Target: dihydroanticapsin 7-dehydrogenase from Pseudomonadota.

Target sequence: MRLTGRKSFITGAAKGIGLSVARAFAAEGAAVALADISEEESKKQSLEIKESYGVDAIGVKCDVGDTISVQNAIKETSEAFNGLDTIACMAATLTERLDVVDLPEDEWNRTLNVNLTGSFLVCKHGIPFLREAGGGSIILTASQMGQVAWPGSTAYCTTKGGILQLVKGIALDHKDENIRCNSISPGGVATDRLLARWGDMETAEKEWGPKHALGRLGQPDEIAAGAVFLASNESSFMTGADLLLDGGYTAW

Starting minibinder sequence: SREELRRLLAAILDNGGKATPEQKRRFRRLRRDLSDDDVVAILIELNRERKARGLPPVANGFFVFPI

Predicted starting complex, target first:
């Protein structure tokens, strides 16, 4: 098992890619805290993970855009696991498809608060625990839209580009503390969010699959595999970098 | 409420996934008490119901989703 003895805190973990990451970490022997604004769902999923994989698993309420919520969720995780050494920030909010003239300022602020500030807050309050553990791994979630853009998506793209720079800053500032920080940049992934976007998965594959050089959407487990690699010692020489898992979307 | 959000999203889907400025303002108000997961679940439910009625699914143009 590649993550035996690891103690992880995963935001956005009640569903989607974040849940797949939590499951993949558990399958590799890690203790997992499923942090999500949906407390009931995160607790339900933690019980299913404990039953399925036999690891320590908890669900904690966490609004990543709220400092007190983040502090409490991290503290609860560290108390339950007697430490914390692995962080995965997977939370993101739905944003409206609007140009910058039409996008309300409070929608801009909300998007930045969850998608960018939320990662900052989790790192700010989590790194002291990683330091106390003697090091660790931080995984932030960008997107193919951290490198390229799409019409009507400026706030989202800005936050994901910001994540790429945040990763570099944290990696450099904490290099002497045995703390690595990297991002994952998914392409189009077959999630309930994409299903909701396109109406059905067959349509999503037909319309968005060909945008990827591999001709298809990725699966949540394909992103989770990257997260396991970044959490594990197998990525020991990777820090400040981005793992692009976009099926070649940005290659052409 | 969730039921009010559902009726609003249904109207948006029936209009080809496009929302008026008033519908957008109402959506922003209604979602304050609901999660993004509620929005996603409702859209999935609505498109399943459209299929059951013999209607095509509607790609909504209202939200930015992971690409």

All structures and binding effects here are model predictions, and experiments might show something different.

## Round 1: position 43

Carrying Leu43 to Glu, the binder is predicted to be far weaker than the parent sequence, here the starting design. Leu43, in binder helix 3, rests against target Ala196. The variant cannot be placed reliably, perhaps because a charge is costly against this nonpolar spot.

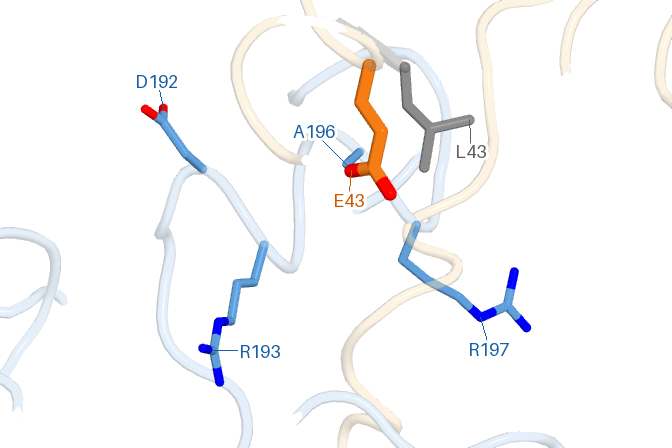
Leu43 to Glu laid onto the parent pose, with the old side chain gray, the new one orange and target Asp192, Arg193, Ala196 and Arg197 blue. Dashes in these pictures mark polar contacts in a single prediction; a bond that most other predictions lack is treated as absent in the text.

## Round 2: position 59

Against the parent sequence, Ala59 to Pro ties on predicted binding. Either residue in this binder loop lies against target Trp198, so the ring seems to add little. Ties, like losses, leave the parent unchanged.

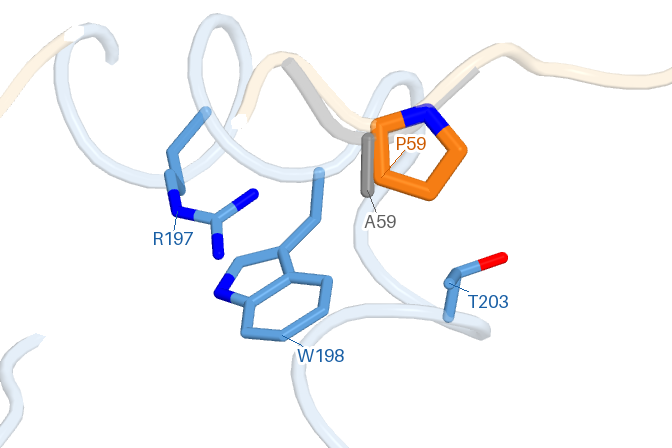
Ala59 to Pro beside target Arg197, Trp198 and Thr203.

## Round 3: positions 27 and 36

For Phe27 to Leu with Asp36 to Gly, the predicted verdict is neutral. In binder helix 2, position 27 loses a faint contact with target Glu96. In helix 3, glycine gives up hydrogen bonds to target Thr93 and the Leu94 backbone. New contacts elsewhere, including a salt bridge from binder Asp37 to target Arg193, may compensate.

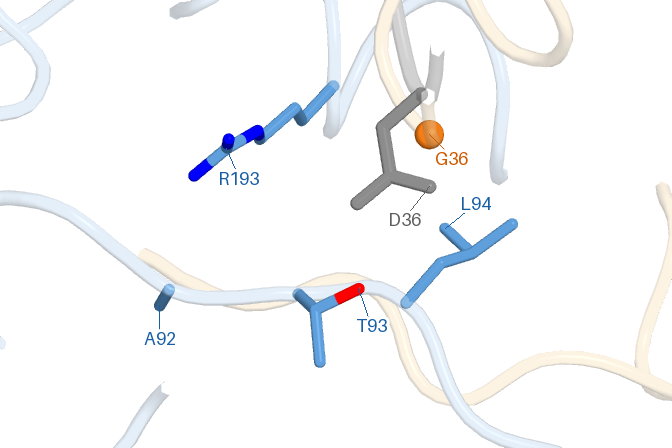
Asp36 to Gly beside target Thr93, Leu94 and Arg193.

## Round 4: position 59

In the Ala59 to Tyr variant, predicted recognition of the target is intact. Tyrosine keeps the contact with target Trp198, reaches Arg197 and hydrogen-bonds to Arg97. The contacts do not explain why these additions bring no gain.

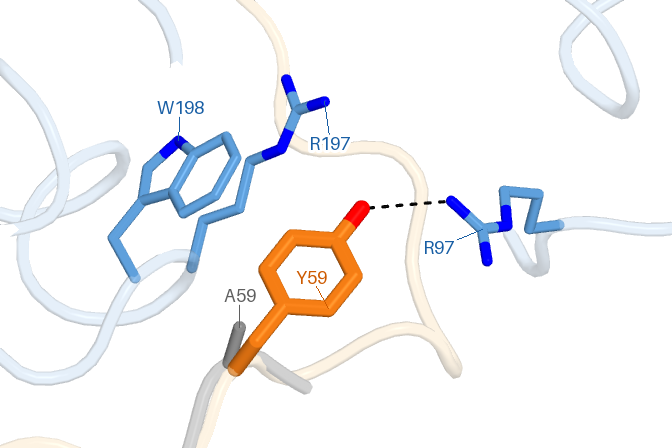
Ala59 to Tyr beside target Arg97, Arg197 and Trp198.

## Round 5: position 64

Relative to the parent sequence, Val64 to Leu is predicted to make a better binder. This loop position keeps its backbone hydrogen bond with target Thr95 and its contacts with Arg97 and Ser153, while trading Tyr156 for Glu96. The longer side chain may fit the target's Thr95 to Arg97 stretch more comfortably. Leu64 is carried forward.

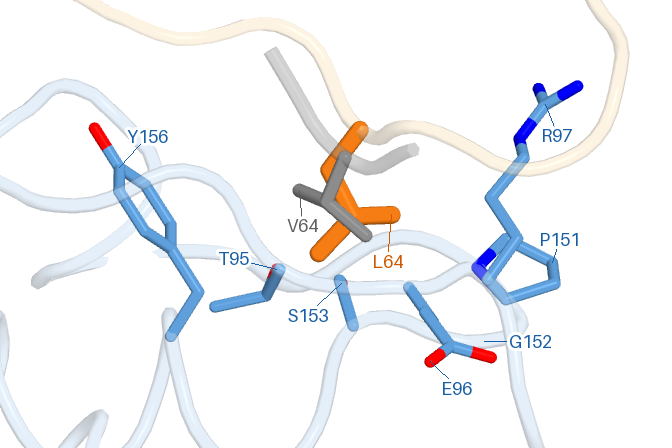
Val64 to Leu beside target Thr95, Glu96, Arg97, Ser153 and Tyr156.

## Round 6: positions 63 and 65

Note on Phe63 to Leu with Phe65 to Asp: predicted binding stays put. In the binder loop, Leu63 still touches target Leu94, adding Glu96 and a backbone hydrogen bond to Arg197. Asp65 stays against target Arg197 and exchanges Trp208 for Leu194. Neither aromatic ring appears essential in this parent.

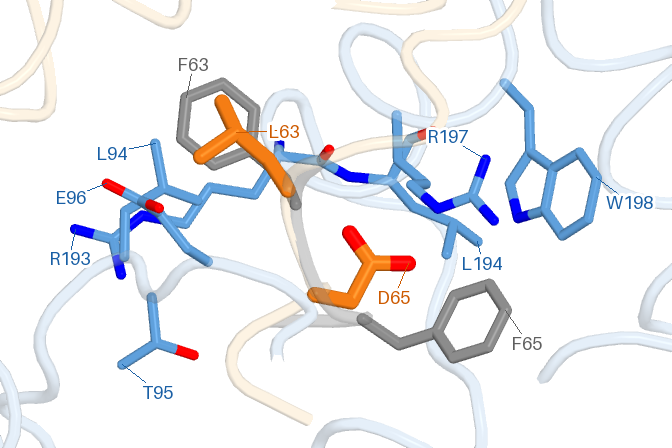
Phe63 to Leu and Phe65 to Asp beside target Leu94, Glu96, Leu194 and Arg197.

## Round 7: position 60

Carrying Asn60 to Phe, the binder is expected to bind no differently from the parent sequence. This loop residue loses its side-chain hydrogen bonds to the backbone of target Ala196 and Arg197. Its backbone-to-backbone bond with Arg197 survives and may be the part that matters.

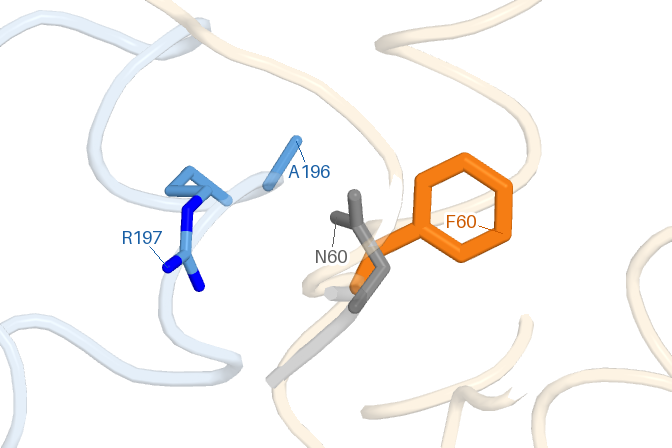
Asn60 to Phe beside target Ala196 and Arg197.

## Round 8: position 24

Against the parent sequence, Lys24 to Arg wins on predicted binding. Lys24, in binder helix 2, only grazes target Leu98, whereas arginine settles against it and forms a salt bridge with Glu96. Since the charge is unchanged, the gain plausibly comes from the reach and shape of the guanidinium group. Arg24 joins the parent.

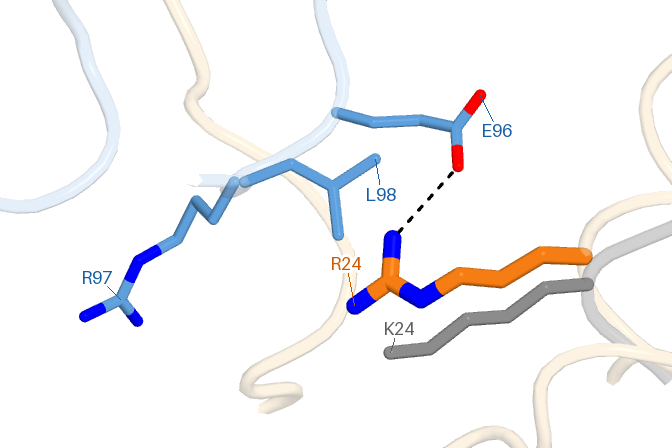
Lys24 to Arg beside target Glu96, Arg97 and Leu98.

## Round 9: positions 36 and 40

For Asp36 to His with Val40 to Ala, the predicted verdict is a large loss. Binder Asp36 hydrogen-bonds to target Thr93 and Leu94 and pairs with Arg193, while binder Val40 sits against target Asp192, Arg193 and Ala196. The variant has no dependable bound arrangement. Helix 3 may lose its footing, but neither mutation can be blamed alone.

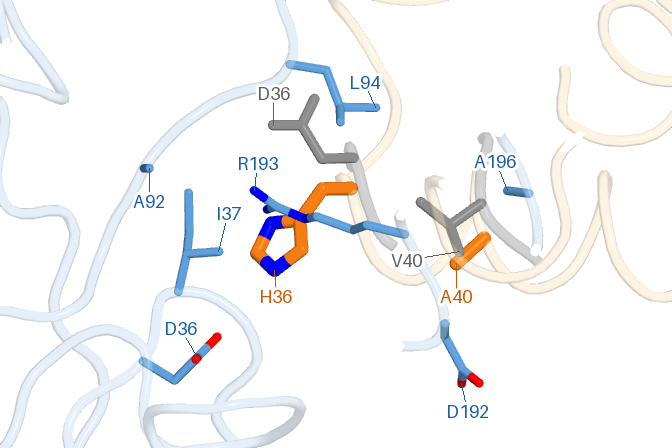
Asp36 to His and Val40 to Ala laid onto the parent pose, beside target Leu94, Asp192, Arg193 and Ala196.

## Round 10: position 65

In the Phe65 to Asp variant, modelled recognition of the target is unchanged. The ring's contacts with target Leu94, Arg193, Ala196 and Arg197 give way to a salt bridge with Arg197 and a hydrogen bond to Trp198. Polar bonds apparently offset the lost packing.

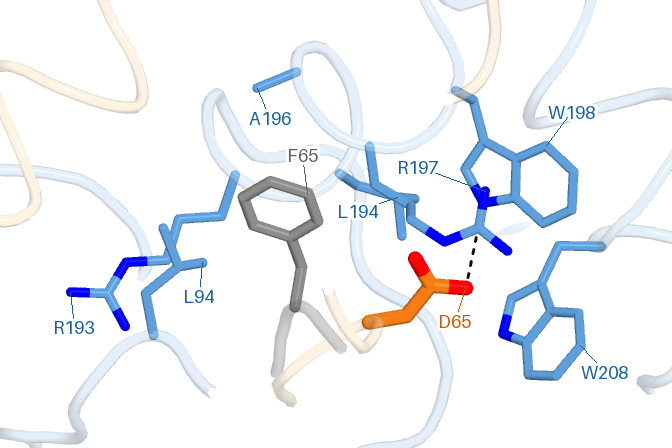
Phe65 to Asp beside target Leu94, Arg193, Ala196, Arg197 and Trp198.

## Round 11: position 40

Relative to the parent sequence, Val40 to Tyr is expected to make a poorer binder. Tyrosine keeps target Arg193 and reaches Leu94, but leaves Asp192 and Ala196. Binder Asp36 also loses its salt bridge with target Arg193. The ring is probably too bulky for the place where binder and target helices meet.

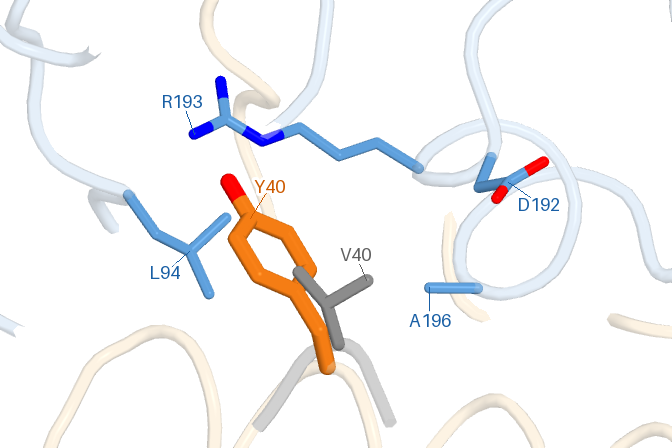
Val40 to Tyr beside target Leu94, Asp192, Arg193 and Ala196.

## Round 12: position 28

Note on Arg28 to Glu: predicted binding goes down sharply. Arg28, in binder helix 2, forms a salt bridge with target Glu96 and touches Pro104 and Glu107. Glutamate puts a negative charge beside Glu96, likely turning attraction into repulsion. A new salt bridge from binder Arg32 to target Asp106 does not rescue it.

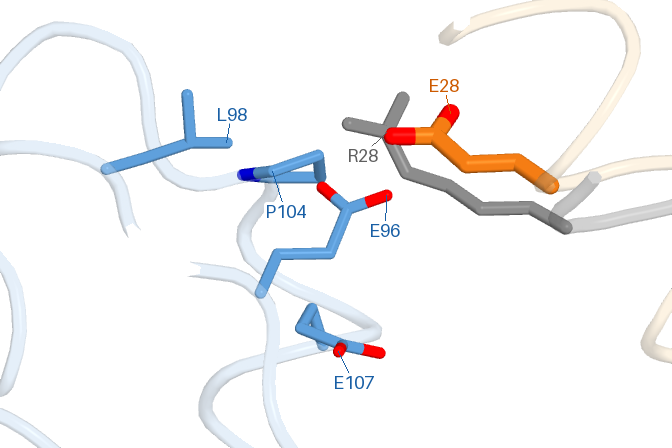
Arg28 to Glu beside target Glu96, Pro104 and Glu107.

## Round 13: position 36

Carrying Asp36 to Trp, the binder is predicted to be weaker than the parent sequence. Tryptophan keeps the hydrogen bond to the target's Leu94 backbone and touches Thr95, but loses the bonds to Thr93 and Arg193. Glycine is tolerated in round 3, albeit with a second mutation and an earlier parent, so bulk may matter as well as lost bonds.

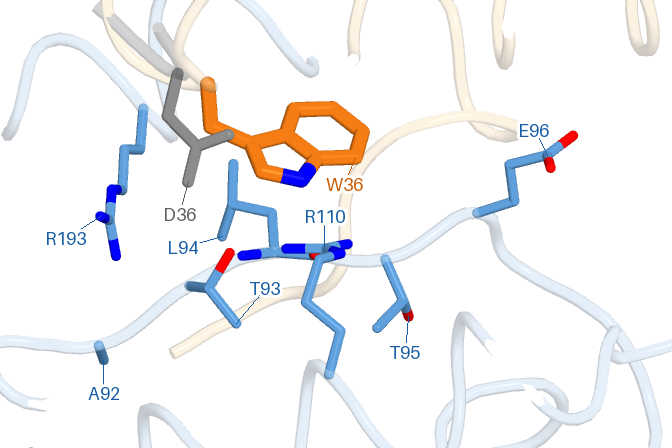
Asp36 to Trp beside target Thr93, Leu94, Thr95 and Arg193.

## Round 14: positions 62 and 64

Against the parent sequence, Phe62 to Ala with Leu64 to Ile is expected to tie on binding. These loop positions lose their backbone hydrogen bonds with target Arg97 and Thr95, respectively, and now only brush the target. The contacts leave the tie unexplained.

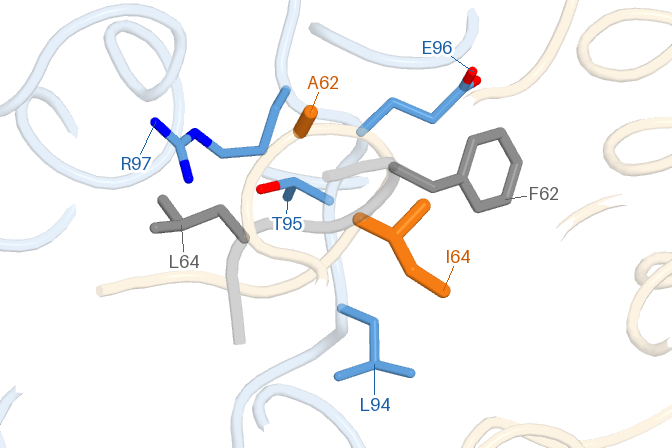
Phe62 to Ala and Leu64 to Ile, with the old binder laid onto the new pose, beside target Leu94, Thr95, Glu96 and Arg97.

## Round 15: positions 62 and 66

For Phe62 to Asp with Pro66 to Glu, the predicted verdict is a gain. Binder position 62 exchanges a backbone hydrogen bond with target Arg97 for a salt bridge. Position 66 leaves target Tyr156, keeps Arg193 and adds packing and a backbone hydrogen bond to Arg197.

The binder loop also rearranges: Phe65 takes over Leu64's backbone bond with target Thr95 and lies against Met145, Trp150, Ser153 and Tyr156. Acidic residues plausibly suit the nearby target arginines, though neither mutation is tested alone. Both are carried forward.

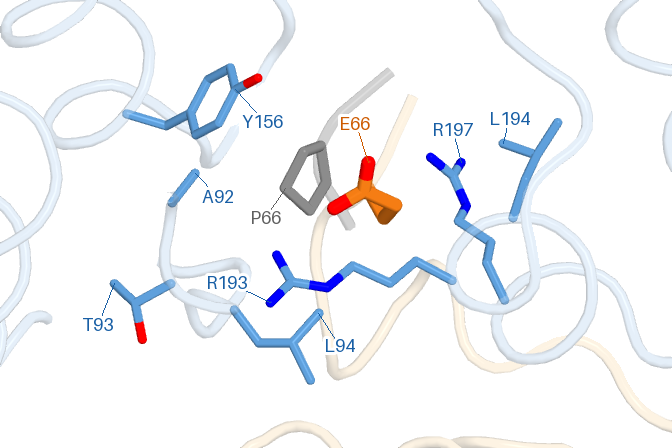
Pro66 to Glu beside target Tyr156, Arg193 and Arg197.

## Round 16: position 65

In the Phe65 to Lys variant, predicted recognition of the target is far poorer. Lysine abandons target Met145, Trp150, Ser153 and Tyr156, along with the Thr95 backbone bond, and touches Leu98 instead. The binder shifts, and its Arg24 loses hold of target Glu96, Arg97 and Leu98. A positive charge probably suits neither that largely hydrophobic patch nor the target's arginines. Aspartate's ties at this position come before the loop rearranges.

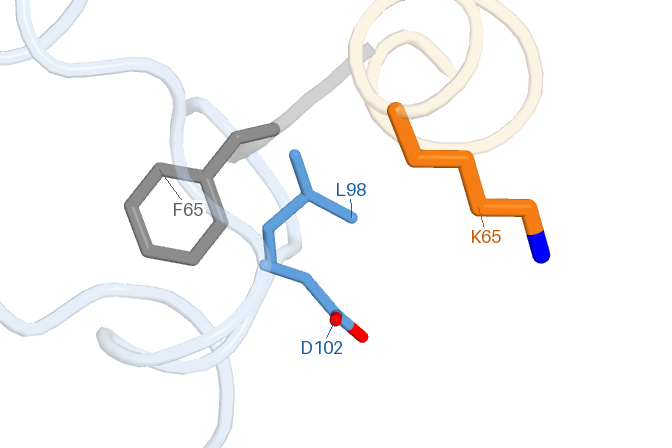
Phe65 to Lys, with the old binder laid onto the new pose, beside target Leu98 and Asp102.

## Round 17: position 66

Relative to the parent sequence, Glu66 to His is predicted to make an equivalent binder. Histidine keeps the contact with target Arg193 and the backbone hydrogen bond to Arg197, and also touches Leu94. A negative charge therefore seems dispensable here. The parent retains Glu66.

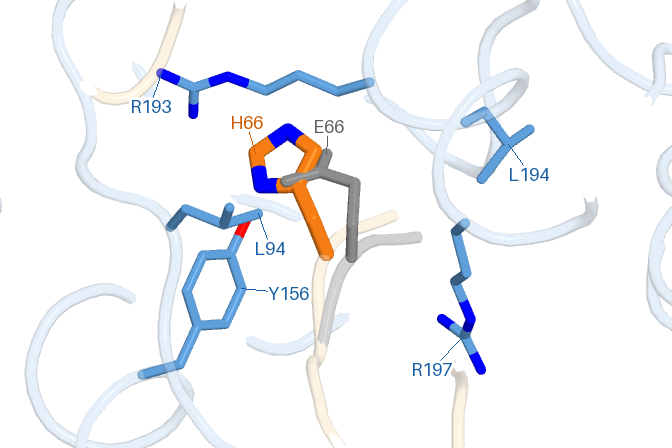
Glu66 to His beside target Leu94, Arg193 and Arg197.

## What the predictions favor

The best design combines Lys24 to Arg, Phe62 to Asp, Val64 to Leu and Pro66 to Glu. It is predicted to bind far better than the start, with a confidently modelled interface.

Final sequence: SREELRRLLAAILDNGGKATPEQRRRFRRLRRDLSDDDVVAILIELNRERKARGLPPVANGDFLFEI

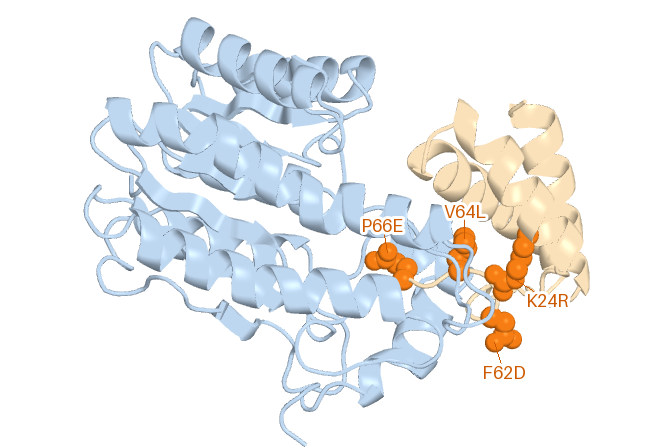
The final complex, with the target pale blue, the binder pale orange and side chains that differ from the start as orange spheres.

On binder helix 2, the predictions favor arginines at 24 and 28, both paired with target Glu96. On helix 3, they favor Asp36 beside target Thr93, Leu94 and Arg193, with a compact valine at 40 and a nonpolar leucine at 43 against target Ala196.

In the binder loop, they favor leucine over valine at 64, and Asp62, facing target Arg97, together with glutamate or histidine at 66. In that setting, Phe65 suits the target patch around Met145, Trp150 and Tyr156. Binder positions 59 and 60 accept the substitutions tried without benefit.

The predictions argue against glutamate at 28 or 43, large aromatic residues at 36 or 40, His36 combined with Ala40, and lysine at 65.